# Shaping a nanobody against an AhpD family protein

A tryptophan, with the largest side chain a protein can carry, sits in a helical patch of the target alongside a tyrosine, a cysteine and methionines. The target is an alkylhydroperoxidase-like protein of the AhpD family from Actinomycetota, and the binder is a nanobody. Every structure and binding outcome here is computed, not measured.

Target sequence: MTAIAPSPSDYVAHTPRIADLPRVARENYHAMRRLAGSVELDPILRHLIDIRVSQLNGCVYCLDMHHNEARDDGETTQRLDTLAGWRESPFFTASERAALGLAEAMTRLTDGPVPDAVYDEAARQFDEHALTQVIFAITVINSWNRLMVTTQALPPTR

Starting nanobody: EVQLVESGGGLVQPGGSLRLSCVGSGRTFSSSRMGWYRQAPGQEPEFLARINYRGRAKYADSVKGRFTISRDLAKSTVYLQMDYLKPEDTAVYYCNAHVGGFMPDAWGQGTQVTVSS

A model of the two together, with the target as the first chain:
């Protein structure tokens, strides 16, 4: 049996728009970094939020980065491969499911406000401080997704 | 923002031991991946060891079995226990915190380790 690999010309080009965002918008970029760094959340939970939001927003740069960081922290292939189907899955804890539900609702604000049931479940799983950290984590990754998608940032080849 | 201060370096005989300490501060220290690197004059920095927030450690082959990384979250401190030291271990040793995402790594100022008879 002979496998035929695609040639380089079979791929669609995707060109970055702003090559050096940290230089061009130095103060804005650093302020975003400070906000992202202020979030106090368990790294495993934060990886799940970052990945799920990046899936919804189609941010390839953020997907590559956060998948690699999650695996480096010991996340399983099964949990990552099934994350988009978390509602159908026994592989996530009640608090993880609550955070993922909130993340989806906050990312899809053009579909409507965050439903009371979604917010209330997150409030049952997280105390006030932790809940605000989840909310800020979701806000931060949505903001980074907008920047990276708009500028067509490319992940490195691995 | 994480700030790091190393200590515990010094002069030691071959075959001896040292314990390096790295005291961290900042909002996300307990959730950061912590690591140790070293750099001898005129050489590129060499990765030695890292430990994640749950205590999972990884080591470079050059130091496996001789160096042990550990952390004490209550004291905001990361340690590098170095045993059976050799002259080729002579370098400046740096503590590193990988904050993650878009944040740059944090680095300490370094501490000199000299292994000499």
């Amino acid at each position: 049996m002979t496998a035929i690999a695609p040639s380089p010309s079979d791929y669609v080009a995707h060109t970055p728009r702003i090559a050096d965002l940290p230089r061009v918008a130095r103060e804005n970029y650093h302020a975003m970094r400070r906000l992202a760094g202020s979030v106090e959340l368990d790294p495993i939970l934060r990886h799940l939020i970052d990945i799920r939001v990046s899936q919804l927003n189609g941010c390839v740069y953020c997907l590559d980065m956060h998948h690699n960081e999650a695996r480096d922290d010991g996340e399983t292939t099964q949990r990552l491969d099934t994350l988009a189907g978390w509602r159908e899955s026994p592989f996530f804890t009640a608090s993880e499911r609550a955070a993922l539900g909130l993340a989806e609702a906050m990312t899809r604000l053009t579909d409507g406000p965050v439903p009371d049931a979604v917010y209330d479940e997150a409030a049952r799983q997280f105390d006030e401080h932790a809940l605000t950290q989840v909310i800020f984590a979701i806000t931060v990754i949505n903001s980074w997704n907008r920047l990276m998608v708009t500028t067509q940032a490319l992940p490195p080849t691995r | 923002e994480v700030q790091l201060v190393e200590s515990g370096g010094g002069l030691v005989q071959p075959g001896g031991s040292l314990r390096l300490s790295c005291v961290g501060s900042g909002r996300t220290f307990s959730s950061s991946r912590m690591g140790w690197y070293r750099q001898a004059p005129g050489q590129e920095p060499e990765f030695l060891a890292r430990i994640n927030y749950r205590g999972r450690a990884k080591y470079a082959d050059s130091v496996k079995g001789r160096f042990t990384i550990s952390r004490d979250l209550a004291k905001s401190t990361v340690y590098l226990q170095m045993d059976y030291l050799k002259p080729e271990d002579t370098a400046v040793y740096y503590c590193n915190a990988h904050v993650g995402g878009f944040m740059p790594d944090a680095w300490g100022q370094g501490t000199q380790v000299t292994v000499s008879s």

Residues are numbered sequentially along each chain, not by an antibody scheme. The binder starts with F102, in its CDR3 loop, against target Y61, C62, M65, W144 and M148. In CDR1, binder R33 forms salt bridges with target D72 and D73. The target has an R33 of its own, which touches CDR3.

## Round 1: R27G

What happens when R27G removes a CDR1 side chain? Predicted binding is essentially unchanged. The arginine rests against target S38, whereas glycine makes no steady contact, and binder R50 picks up a salt bridge with target D72. The S38 contact seems dispensable, but the starting design stays.

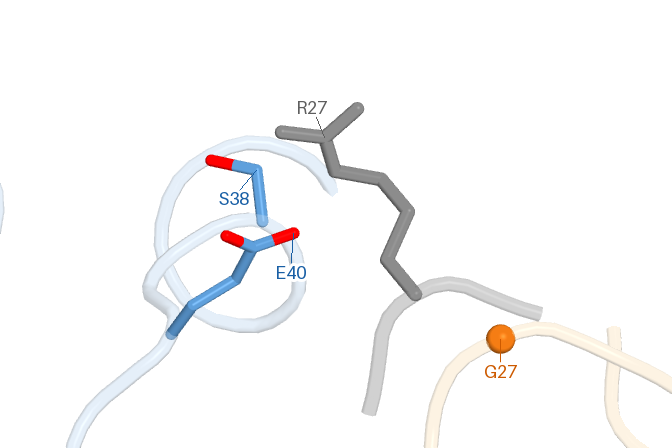
R27G beside target S38 and E40, with the old side chain in gray, the new in orange and target residues in blue. Here and below, any dashes link polar atoms that lie close in one sampled model; the text counts only contacts that most of the models share.

## Round 2: R33L and F102V

How does the binder fare with R33L in CDR1 and F102V in CDR3? The predicted effect is strongly negative, and no reliable bound structure emerges. Leucine cannot form salt bridges with target D72 and D73, and valine has much less surface than phenylalanine to offer the W144 patch. Either loss could be responsible, and both substitutions are dropped.

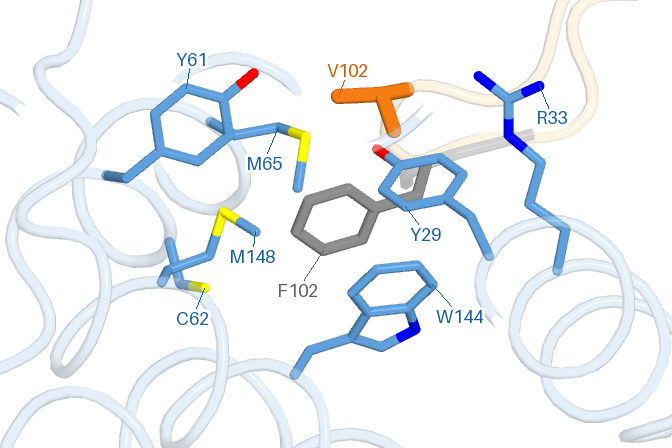
F102V, laid onto the earlier pose, among target Y61, C62, M65, W144 and M148.

## Round 3: T28D

What does T28D, a negative charge in CDR1, do? It makes little predicted difference and is not kept. Threonine grazes target G37 and V39, and aspartate grazes only G37. Elsewhere, binder N52 gains a hydrogen bond to the target D73 backbone while binder R54 leaves target I44.

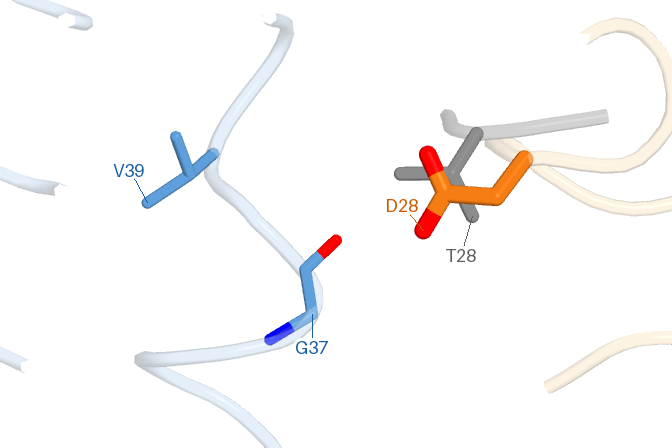
T28D near target G37 and V39.

## Round 4: S31R and Y53F

What follows from S31R in CDR1 with Y53F in CDR2? The pair is predicted to improve binding and becomes the best design so far. Position 31 trades serine's contact with target P43 for arginine's with E40. Position 53 loses its hydrogen bond to the target I44 backbone but now packs against I44 as well as P43 and D73. Binder R33 also gains a hydrogen bond to target H47.

A nonpolar ring plausibly suits proline and isoleucine, and arginine an acidic neighbor, though neither substitution can be credited alone.

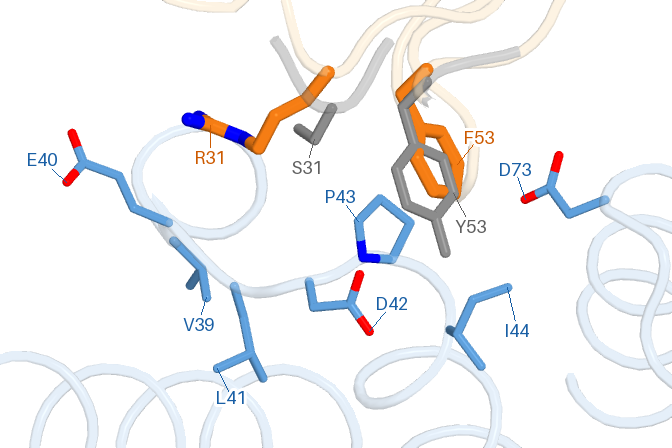
S31R and Y53F with target E40, P43, I44 and D73.

## Round 5: N52H and G100R

How do N52H in CDR2 and G100R in CDR3 play out? They are predicted to impair binding and are discarded. Before, N52 only brushes target D73, and G100 target E69. Now histidine hydrogen bonds to D73 and the D72 backbone, and arginine lies against target P43 and H47.

The binder shifts, however, and its R33 loses target H47, its F53 loses I44 and its M103 loses target R33. New contacts may not pay for a disturbed fit.

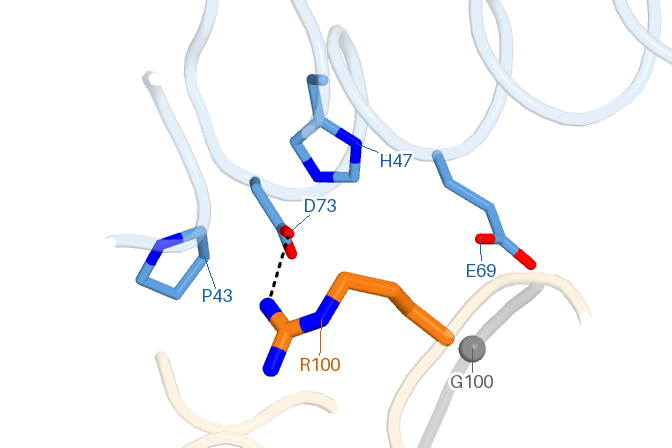
G100R with target P43, H47, E69 and D73.

## Round 6: R33Y and G100Y

What if R33Y and G100Y place tyrosines in CDR1 and CDR3? The predicted effect is sharply negative, with no trustworthy pose, so neither stays. Tyrosine cannot reproduce binder R33's salt bridge with target D73, and a ring at position 100 may crowd the space beside target E69. The two causes cannot be separated.

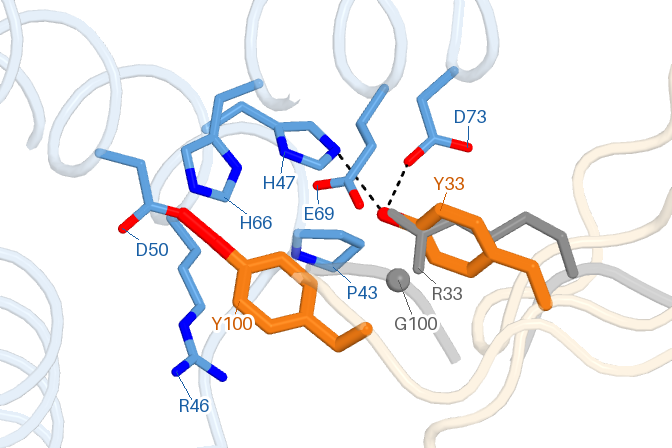
R33Y and G100Y with target R46, H47, E69 and D73.

## Round 7: R50H and G100R

What comes of pairing R50H in CDR2 with G100R? Predicted binding weakens, and the pair is set aside. Position 50 has no steady contact before or after. Unlike glycine, R100 forms salt bridges with target D50 and E69, but it also presses against H47 and the like-charged R46. Binder R33 lets go of target H47 and D73 and turns to D72. Repulsion and this rearrangement may outweigh the new bridges.

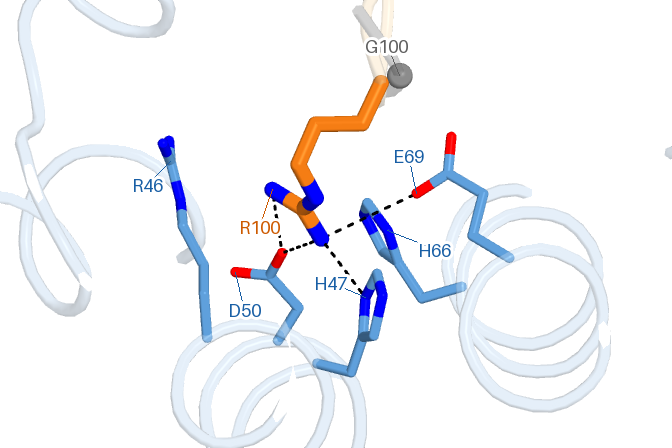
G100R among target R46, H47, D50, H66 and E69.

## Round 8: F102Y and M103D

How does CDR3 respond to F102Y and M103D? They are predicted to impair binding severely, leaving no dependable pose, and are dropped. Tyrosine brings a hydroxyl to the largely nonpolar patch that F102 occupies, while aspartate replaces a methionine lying against target R33. Burying either polar group could be costly.

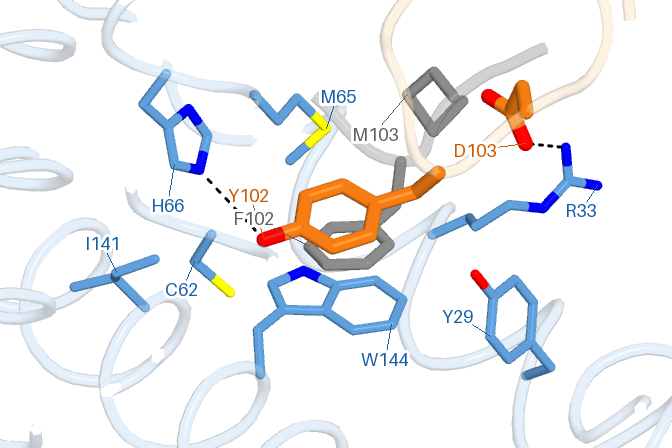
F102Y and M103D with target R33, C62, M65 and W144.

## Round 9: G100S

What about G100S on its own? The predicted effect is negative, so glycine remains. Both residues merely skim target E69. Binder H98 gains a hydrogen bond to E69, while binder R33 loses its bond to target H47. These contacts explain little, though the loop may benefit from backbone angles that glycine adopts more easily.

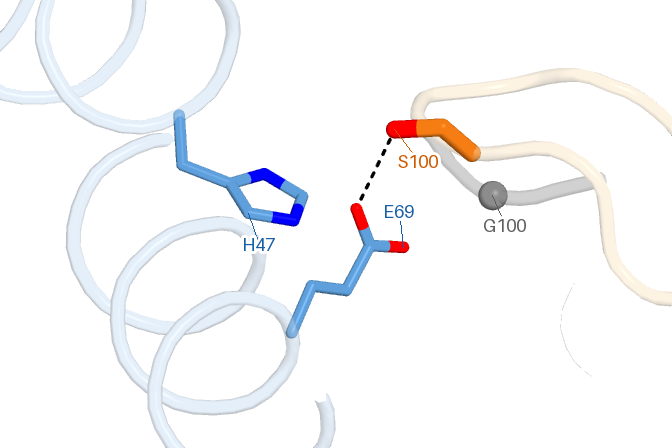
G100S near target H47 and E69.

## Round 10: F53Y and F102M

Where do F53Y and F102M lead? Predicted binding falls steeply, no convincing complex forms, and the pair is rejected. Tyrosine at 53 already sits against target P43 in the starting design, so suspicion falls mainly on F102M. Methionine is hydrophobic, but its flexible chain may not replace a flat ring against target Y61 and W144.

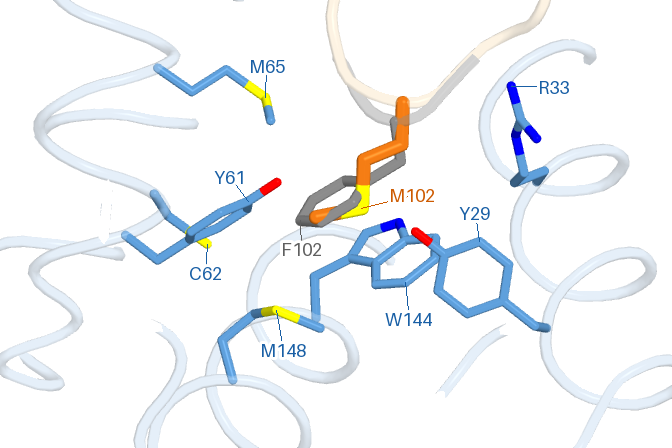
F102M with target Y61, C62, M65, W144 and M148.

## Round 11: R27P and F102L

What is the result of R27P in CDR1 with F102L? The predicted effect is strongly negative, the pose is again uncertain, and neither is kept. R27 hardly reaches target S38 in the best design so far, although proline could distort its loop. Leucine keeps position 102 nonpolar but not aromatic. Taken with valine, tyrosine and methionine, this suggests the W144 patch prefers phenylalanine itself, though none of these substitutions is tested alone.

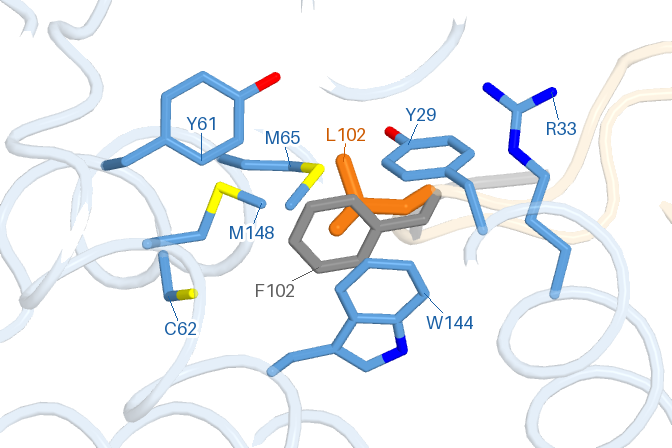
F102L with target Y61, C62, M65, W144 and M148.

## Round 12: T28N and V99L

How do T28N in CDR1 and V99L in CDR3 fare? The predicted effect is positive, and this becomes the best design so far. Where threonine just brushes target G37, asparagine hydrogen bonds to the backbones of G37 and V39 and packs against E40. Its amide can donate hydrogen bonds, which the aspartate tried earlier normally cannot.

Position 99 shows no steady contact either way, but leucine may still help by reshaping CDR3. Binder M103 moves onto target A36 and R46 and gains a backbone hydrogen bond to target R33. Binder R54 loses its salt bridge with target D42.

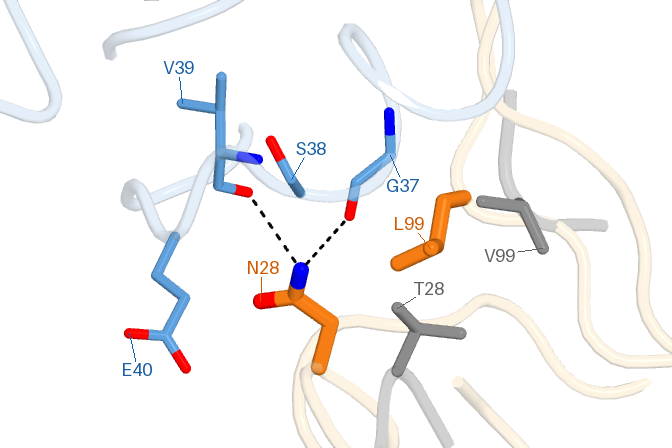
T28N and V99L with target G37, S38, V39 and E40.

## Round 13: M103A

What happens when M103A shortens a CDR3 side chain? It is predicted to improve binding greatly and is carried forward. Alanine gives up methionine's packing on target A36, G37 and R46 but keeps the backbone hydrogen bond to target R33. Binder R33 now packs against target E69 and bonds to its backbone, and binder N52 bonds to target D73. Methionine may have been a wedge, keeping the other loops from settling.

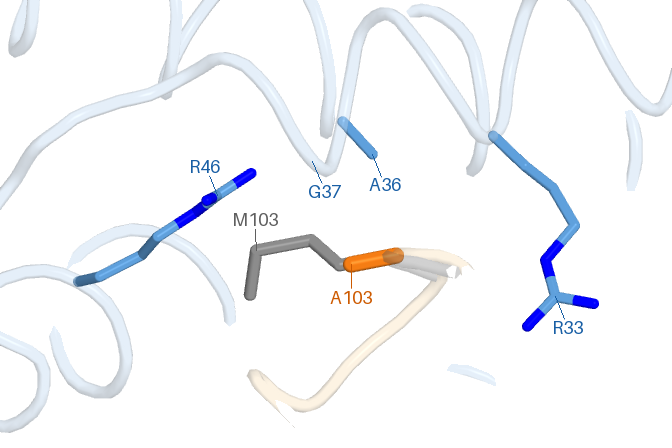
M103A with target R33, A36, G37 and R46.

## Round 14: G100S and P104D

What do G100S and P104D do together in CDR3? The predicted effect is neutral, and they are not adopted. Serine, like glycine, only skims target E69. Aspartate keeps proline's contact with target R33 and adds a salt bridge, while a backbone hydrogen bond to that arginine passes from binder F102 to G101. The bridge may offset the cost serine shows earlier, but the surrounding design has changed too.

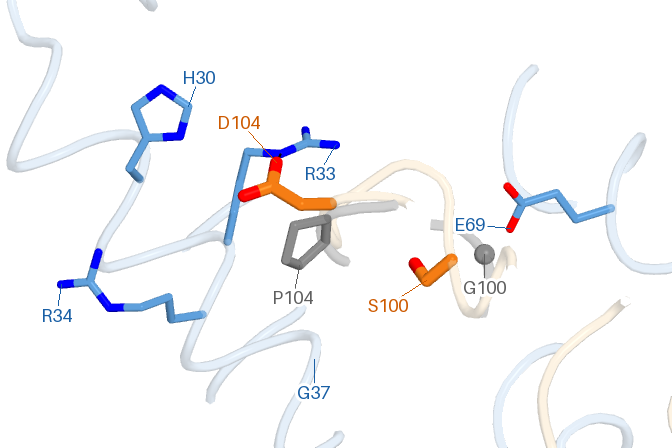
G100S and P104D with target H30, R33, R34 and E69.

## Round 15: H98Y and A103N

How does the design take H98Y and A103N, both in CDR3? They are predicted to impair binding heavily and are discarded. Tyrosine hydrogen bonds to target E69, which histidine only grazes. Asparagine reaches target A36 and G37, as alanine does not, and bonds to the G37 backbone.

Meanwhile binder R33 stops packing on target E69 and binder N52 loses target D73, both gains that came with M103A. Renewed bulk at 103 is a plausible cause, though Y98 may also compete for E69.

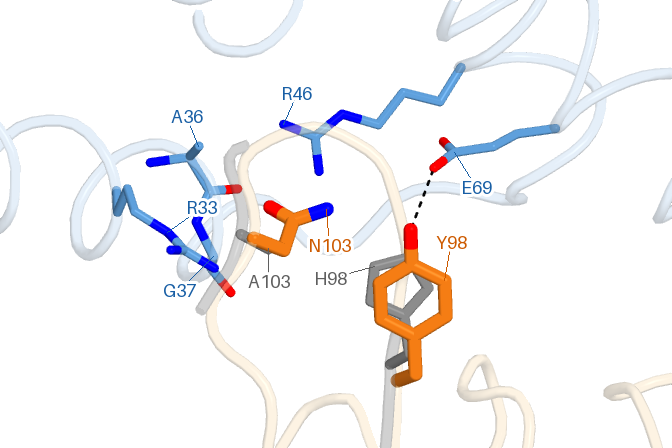
H98Y and A103N with target R33, A36, G37, R46 and E69.

## What this target wants

The best design overall comes from round 13. It carries T28N, S31R, Y53F, V99L and M103A, has a confidently modelled interface, and is predicted to bind far better than the start.

Final nanobody: EVQLVESGGGLVQPGGSLRLSCVGSGRNFSRSRMGWYRQAPGQEPEFLARINFRGRAKYADSVKGRFTISRDLAKSTVYLQMDYLKPEDTAVYYCNAHLGGFAPDAWGQGTQVTVSS

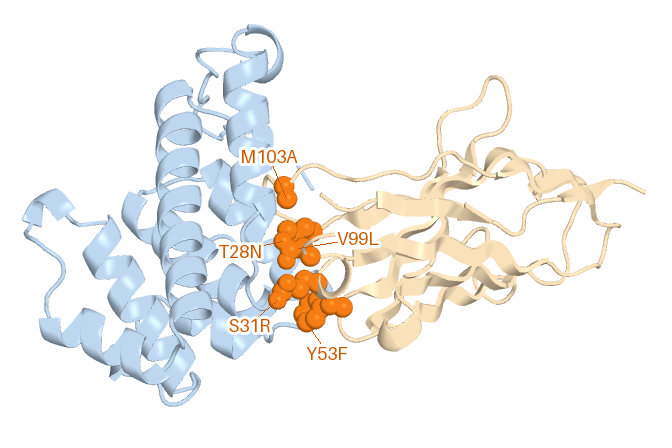
The final complex, with the target in pale blue, the binder in pale orange and side chains that differ from the start as orange spheres.

The predictions favor phenylalanine at binder position 102, against target Y61, C62, M65, W144 and M148, and arginine at binder position 33, facing target E69 and D73. Every variant replacing either loses a reliable pose, although each also carries another substitution. Around these, they favor small residues in CDR3, namely glycine at 100 and alanine at 103, with the loop's backbone bonding to target R33 and E69.

Further out, the favored design offers N28 to the backbone of target G37 and V39, F53 to target P43 and I44, and L99 to G37. Positive side chains meet the acidic ones, with binder R27 and R31 at target E40 and binder R50 and K58 at target D72.

The predictions argue against bulk at 100 or 103, a positive charge next to target R46, and added contacts that displace existing ones.